# Nanobody design review: complex I intermediate-associated protein 30

The starting design is a 122-residue nanobody that sets all three CDRs and part of its framework against mitochondrial complex I intermediate-associated protein 30 from Oikopleura dioica. All structures and binding outcomes here are predicted, and none has been measured.

Target, possibly one domain of the protein: MKIKTFFTFCFLSRNSVSARSAAMSFDFLGQRWWAVNDNVMGGVSAGYVEKIENMLKFYGQLSSDFNGGFASCRTRFEPGSLAGFDGIQINVKGSARDFQARFHPVESAAYGRYVQGSYTANFKASPEWTTVRIPFASTEYSWRGRRPSGMPEIDPAQLKGMGFLIADKIFGSSFELFVDSISGYKNE

Starting design: QVQLQESGGGLVQAGGSLRLSCAAAGRGFELLGMGWFRQAPGKEREFVGTMSFEVDETYYADSVKGRFIISRDNAKNTVYLQMNSLKPEDTAVYYCAALVQRFSGDGPYIYWGQGTQVTVSS

Folding the sequences together gives this model.
Amino acid sequence: MKIKTFFTFCFLSRNSVSARSAAMSFDFLGQRWWAVNDNVMGGVSAGYVEKIENMLKFYGQLSSDFNGGFASCRTRFEPGSLAGFDGIQINVKGSARDFQARFHPVESAAYGRYVQGSYTANFKASPEWTTVRIPFASTEYSWRGRRPSGMPEIDPAQLKGMGFLIADKIFGSSFELFVDSISGYKNE
Amino acid sequence: QVQLQESGGGLVQAGGSLRLSCAAAGRGFELLGMGWFRQAPGKEREFVGTMSFEVDETYYADSVKGRFIISRDNAKNTVYLQMNSLKPEDTAVYYCAALVQRFSGDGPYIYWGQGTQVTVSS
């Protein structure tokens, strides 16, 4: 569902909740998205990302040859874009496979030698459109495939990017994920 | 910036073993994996093996599978190439490579070490 909901008019005296909601939502799908794969280490490209009909399409095929085994995509945004939210909510459709959401924080001395990691949480897509909520509290910090102890809790105000990854070791079969909305949510 | 420091090359007799090290230094980058390539005189650089950090897996060229082992020491930010049952055809300059992602959206790119010579005598 595209969120371009603005209401330019006049005769009604009450504020439009739809227009205010759209003005408060950062347009994560409108950002540039790019693929990040392991194919440059001598493998074959495994994943692709593109915009189609106001949706994000993330698709490809995992390969175990050379340095295969994952495909990912990501976007960036100004820190603060997710401030005050308890998680993200996405509308997704795609292969019934395990995907991972990732959130990239700004660098901080609090990470010590484990800088340049990301906060991660798993989710599963399905062939039918499904709304998935990914609470920030459910994420764990990952650094180079490991879970170092003593890392800070995620601070949504310090996030500078997000993305999706698949690495479920199902080789030879295509995967796809369509995302038609991404927004922050707050707990009730 | 990524800085790669290779060590451990040298001369060894056929059937012997050698261990190469590659330490990655620097901050301000995301390191997605590290690996080894080699180039014999008059030949193209060829893939030897790699470790993908995203999936915590290793991958090897068929010519070295079962003889070479990649490992890492997270405390030293170092990957190793243990080369066993060496053959004269393993003689080459061995390069450490790192898969680096810049947060600007460009990449990822391979960053190369300077290379270290491995010579296997008959």

Numbering runs sequentially along each chain and follows no antibody scheme. Binder E30, E54, D56 and E57 form salt bridges with target R74, R102, R146 and K169, respectively. Binder L31, F53, R72 and N77 gather around target R144. In CDR3, L99 and I110 cover target V40 and M41, while Q101 and P108 rest on target V36.

## Target V36, R74 and the R144 loop

The first variant, L32F/F53Y, underperforms the starting design in silico. Originally, binder L32 lies against target V36, and F53 meets target R144 while sharing a backbone hydrogen bond with G145. The variant cannot be placed reliably on the target, and this comparison does not separate the two replacements. The starting design remains the baseline.

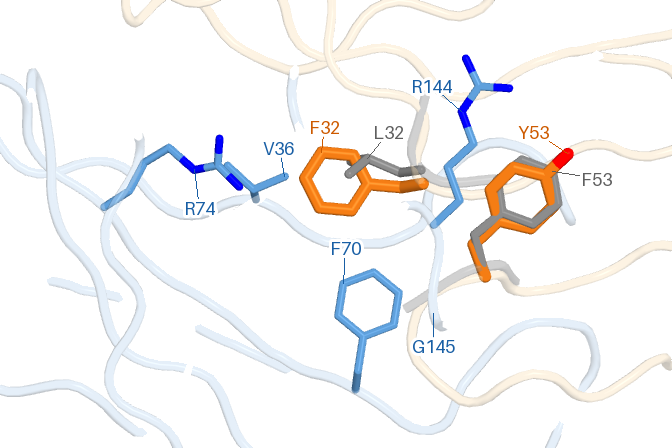
L32F/F53Y near target V36, F70, R74, R144 and G145, with old side chains gray, new ones orange and target residues blue. Only one of the repeated predictions is pictured each time, with dashes for its possible hydrogen bonds; only those that persist from model to model count as bonds in the text.

Q101V is predicted to bind more tightly and becomes the baseline. Both side chains contact target V36, so the likely advantage is that a compact nonpolar residue suits this neighbor better than a flexible amide. Binder R72 also stops pressing against the like-charged target R146.

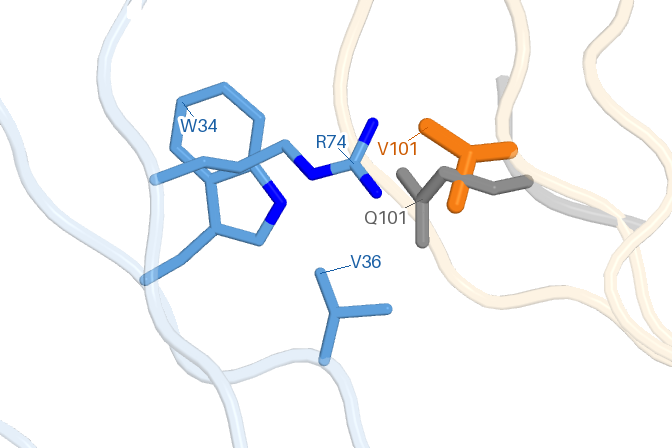
Q101V with target W34, V36 and R74.

E30Y, in CDR1, is expected to reduce affinity sharply and is set aside. It removes the carboxylate that pairs with target R74, and no dependable binding mode emerges. The lost charge, the added bulk or both could be responsible.

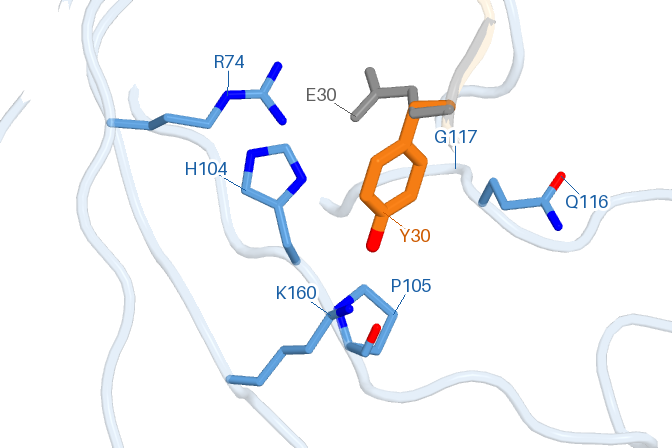
E30Y laid onto the earlier pose, near target R74, H104, Q116 and K160.

On its own, F53Y outperforms the baseline in silico and is carried forward. The ring stays against target R144, and its hydroxyl may suit these polar surroundings. A backbone hydrogen bond to target G145 returns, though phenylalanine also makes it in the starting design. L32F now looks the likelier problem in the first variant, although the baseline has since changed.

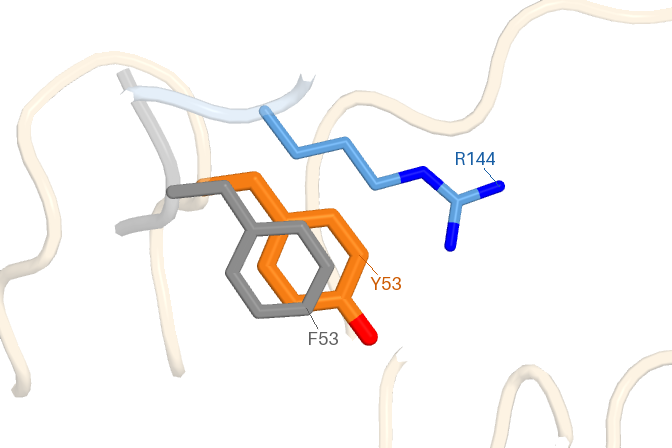
F53Y beside target R144.

## CDR3 near target W34 and R76, and the flanking contacts

With G105E, predicted binding tightens, and the replacement joins the baseline. Glycine only grazes target W34 and R76, whereas E105 makes a backbone-mediated hydrogen bond with R76. Next to it, binder D106 gains a salt bridge to target R32 and settles against W34 with a backbone hydrogen bond. The glutamate forms no salt bridge itself, so the benefit may come from a better-ordered loop.

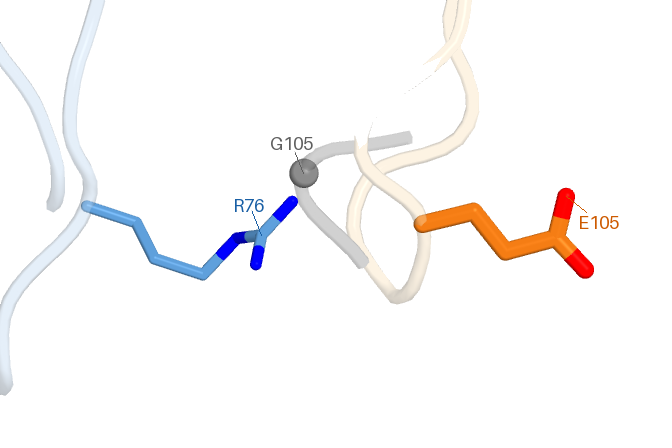
G105E with target R76, the old binder laid onto the new pose.

Y53Q/I110K underperforms by a wide margin in silico and is dropped. In the baseline, Y53 leans on target R144 and I110 on target V40, but the variant finds no convincing placement. Losing the ring and bringing a charge to a nonpolar contact are both plausible costs.

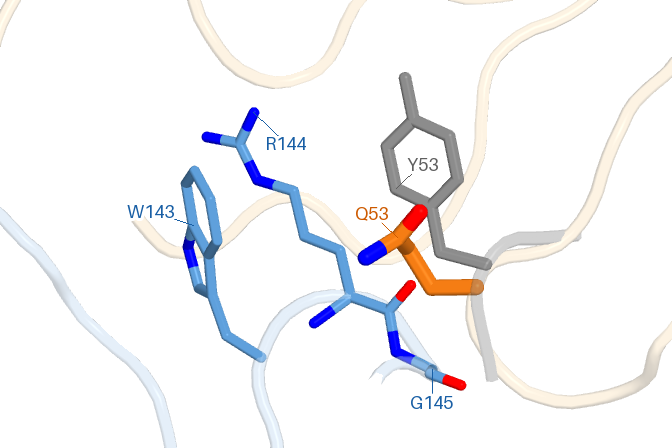
Y53Q laid onto the earlier pose, with target W143, R144 and G145.

S104D leaves predicted affinity about the same, so serine stays. Either residue only brushes target R76, and the added acid forms no salt bridge with it.

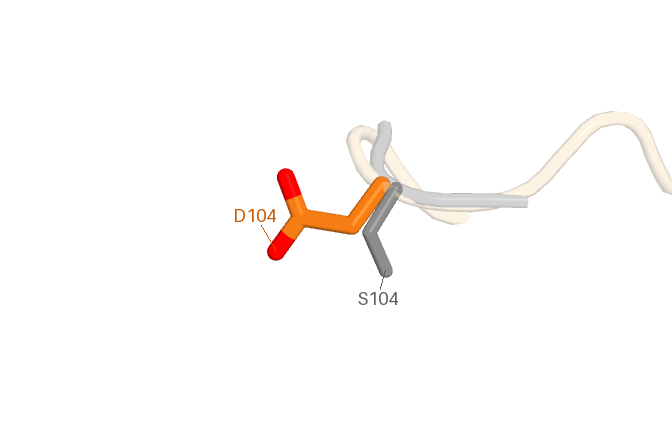
S104D, with no target residue near enough to be drawn.

D106P/I110P performs on a par with the baseline in silico and is not adopted. P106 touches target R32 but gives up the aspartate's salt bridges to R32 and R76 and its hold on W34. P110 loses target V40, and binder F103 loses its backbone hydrogen bond with target R76. New contacts may compensate: binder L32 with target F70, binder S52 with target D38, and binder F103 with target R74.

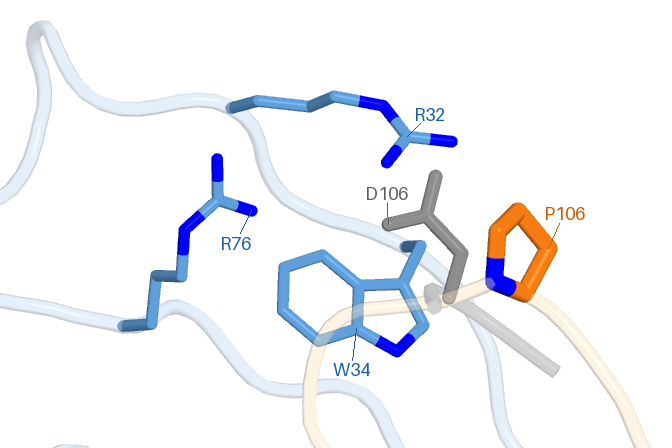
D106P with target R32, W34 and R76.

## The V40 and M41 patch and the neighbors of R144

L99R is predicted to bind far more weakly, and leucine is retained. L99 nestles against target D38, V40 and M41, while the arginine variant yields no trustworthy complex. Despite the nearby aspartate, this largely nonpolar site probably cannot accommodate a long, charged side chain.

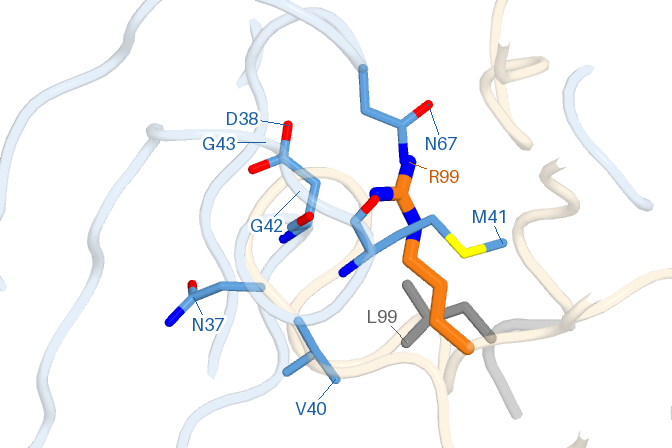
L99R laid onto the earlier pose, near target D38, V40, M41 and N67.

Y53W is expected to reduce affinity and is not kept. Tryptophan lies against target R144 as tyrosine does, and binder T50 even gains contact with target M41. The contacts do not explain the decline, though the larger ring may fit less well.

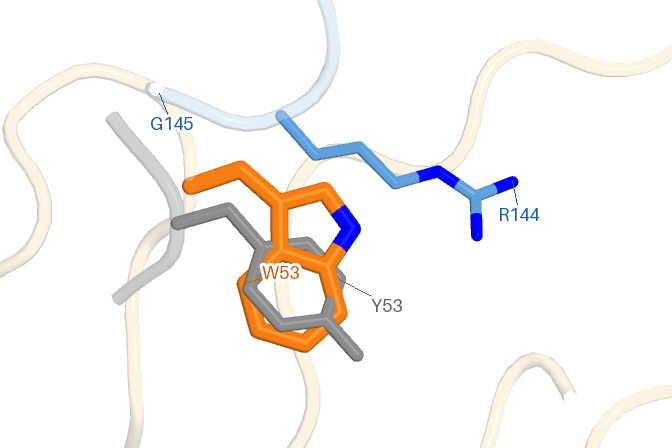
Y53W beside target R144 and G145.

L31V makes no appreciable difference in silico, so the baseline stands. The shorter side chain still reaches target R144, suggesting some tolerance of size here. Binder Y59 adds a contact with target S64, without evident benefit.

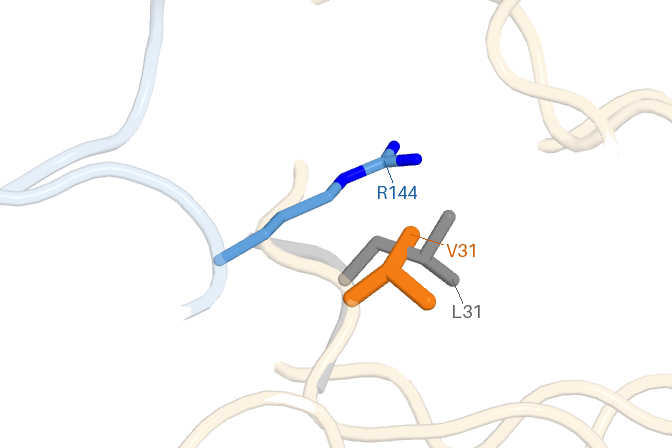
L31V beside target R144.

## Along CDR3 and CDR2

A98P/G107R strongly underperforms in silico and is discarded. Binder A98 lightly touches target M41, and G107 skims target W34 and A35, but neither new residue holds a stable contact. The nanobody shifts, separating binder D56, Y59 and N74 from target R146, F66 and W143, respectively. Adding a proline or removing a glycine could reshape CDR3 enough to disturb these other contacts.

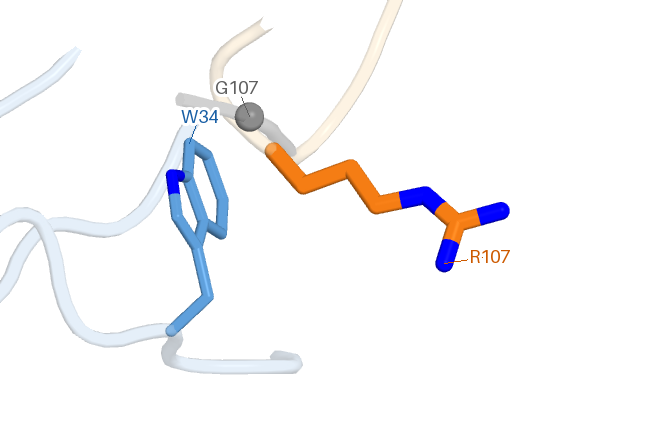
G107R near target W34.

Much weaker binding is predicted for D56S/F103R, which is also dropped. Binder D56 ordinarily pairs with target R146, while F103 rests on target K160 and has a backbone hydrogen bond with R76. The variant has no reliable docked position. It removes an acid and adds a base against a basic surface, and either could be costly.

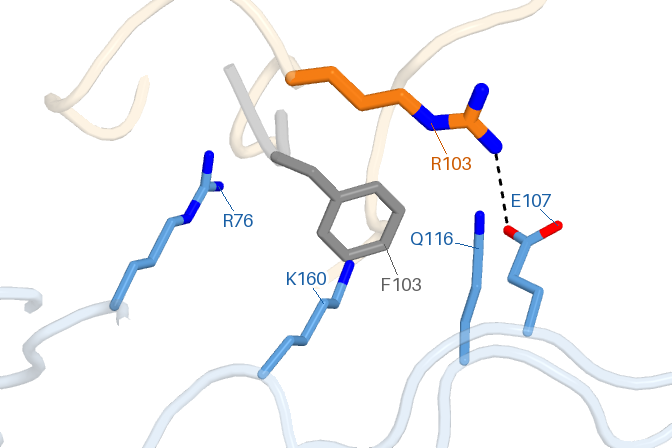
F103R with target R76, E107, Q116 and K160.

L99E is expected to reduce affinity greatly, so L99 stays. Leucine's fit against target D38, V40 and M41 again gives way to an uncertain placement. Since both charges fare badly, the site most likely needs a nonpolar side chain.

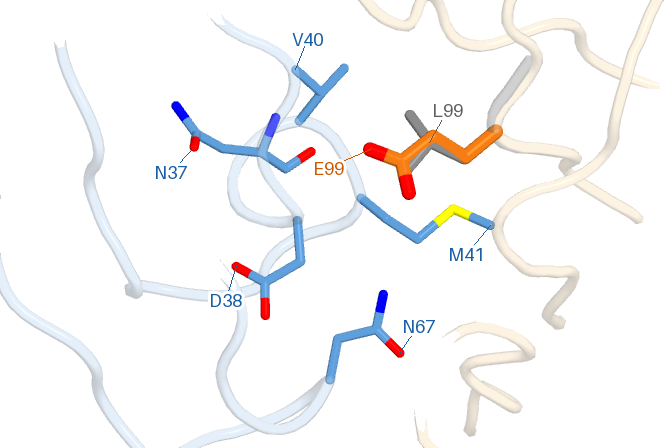
L99E laid onto the earlier pose, near target D38, V40, M41 and N67.

I110F underperforms in silico and is not carried forward. Isoleucine sits against target V40, which the ring scarcely reaches, and binder F103 loses its backbone hydrogen bond with target R76. Binder A75 and D106 gain contacts with target Y111 and R32, respectively, but these apparently do not compensate. Shape seems to matter here beyond hydrophobicity.

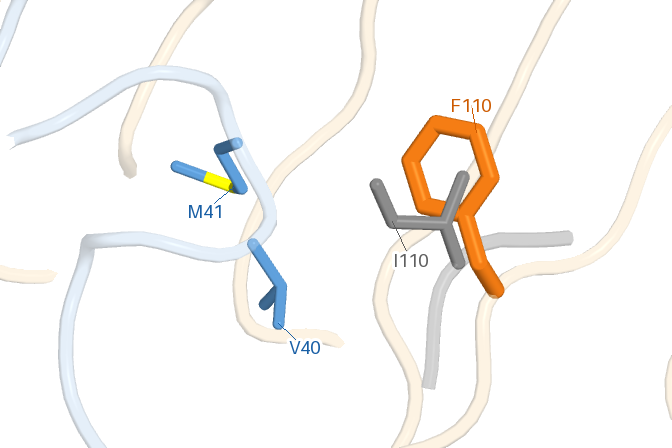
I110F with target V40 and M41.

Y53Q alone is predicted to bind much more weakly, and tyrosine is kept. Glutamine still contacts target R144 and makes the backbone hydrogen bond with G145, yet binder E54 parts from target L165 and binder Y59 from target F66. That hydrogen bond is evidently not enough. An aromatic ring against the arginine may help position the rest of CDR2.

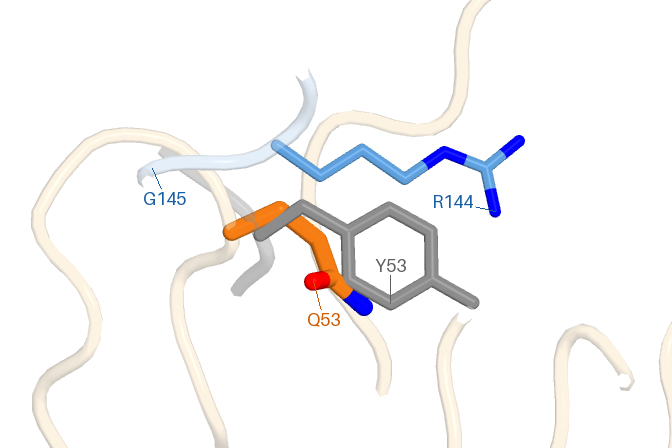
Y53Q beside target R144 and G145.

## CDR3 and CDR1 near target E107, Q116 and K160

R102P/F103S is expected to enhance affinity and becomes the baseline. Binder position 102 has no stable target contact before or after. S103 trades phenylalanine's packing against target K160 and backbone bond with R76 for a hydrogen bond to Q116 and a backbone hydrogen bond with K160. Binder V101 also gains contact with target R74. Proline may stiffen the loop, and it removes a positive charge near a basic surface, but neither replacement can be credited alone.

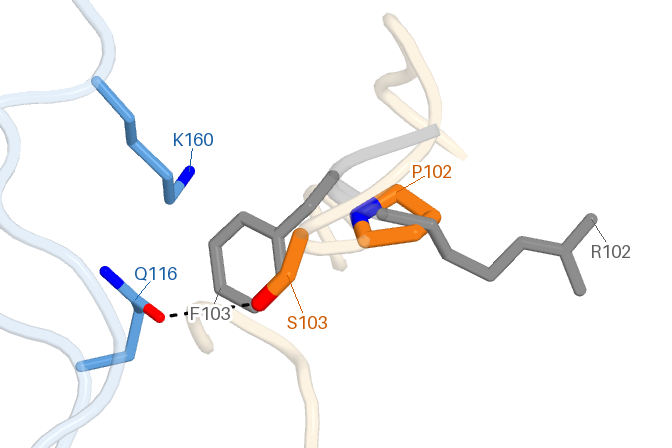
R102P/F103S with target Q116 and K160.

G28S/D106N roughly matches the baseline in silico and is not adopted. S28 keeps the backbone hydrogen bond with target E107 and adds another through its side chain. N106 retains the contacts with target W34 but loses the salt bridges to R32 and R76. Elsewhere, binder P102 gains a backbone hydrogen bond with target R76, and binder R27 loses its hydrogen bond to target Y114. The gains and losses may cancel.

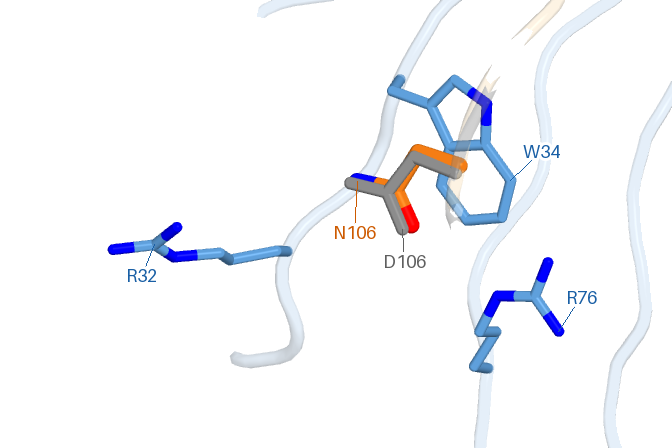
D106N with target R32, W34 and R76.

## The interface as a whole

The best design carries F53Y/Q101V/R102P/F103S/G105E. It far outperforms the starting design in silico, and its interface is modelled with moderate confidence.

Final design: QVQLQESGGGLVQAGGSLRLSCAAAGRGFELLGMGWFRQAPGKEREFVGTMSYEVDETYYADSVKGRFIISRDNAKNTVYLQMNSLKPEDTAVYYCAALVVPSSEDGPYIYWGQGTQVTVSS

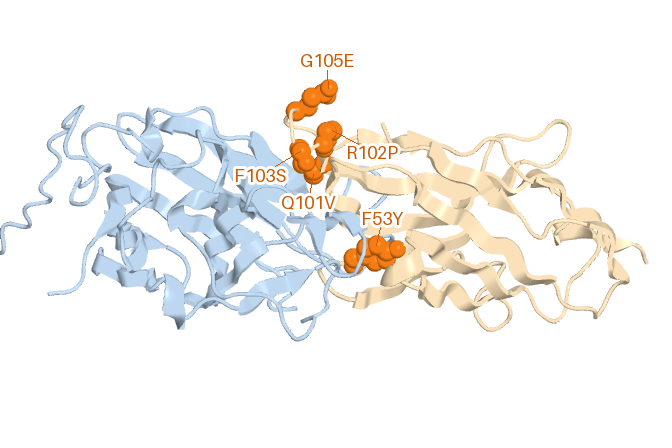
The final complex, with the target pale blue, the binder pale orange and side chains that differ from the start as orange spheres.

The predictions favor a binder that meets this basic surface with acids. Binder E30, E54, D56, E57 and D106 all form salt bridges in the final model, although E54 and E57 are untested and the charge at 106 can be lost in paired replacements at little cost. Against target R144, binder position 53 does best with tyrosine, ahead of phenylalanine and tryptophan and far ahead of glutamine. Position 31 accepts leucine or valine.

In CDR3, the models favor aliphatic residues: L99 on target V40 and M41, I110 on V40, and a compact valine at 101. They also favor P102 with S103 as a pair, and glutamate over glycine at 105. They argue against either charge at binder position 99, tyrosine at 30 and phenylalanine at 110. L32F, I110K, A98P/G107R and D56S/F103R also warrant caution, though their individual effects are not isolated.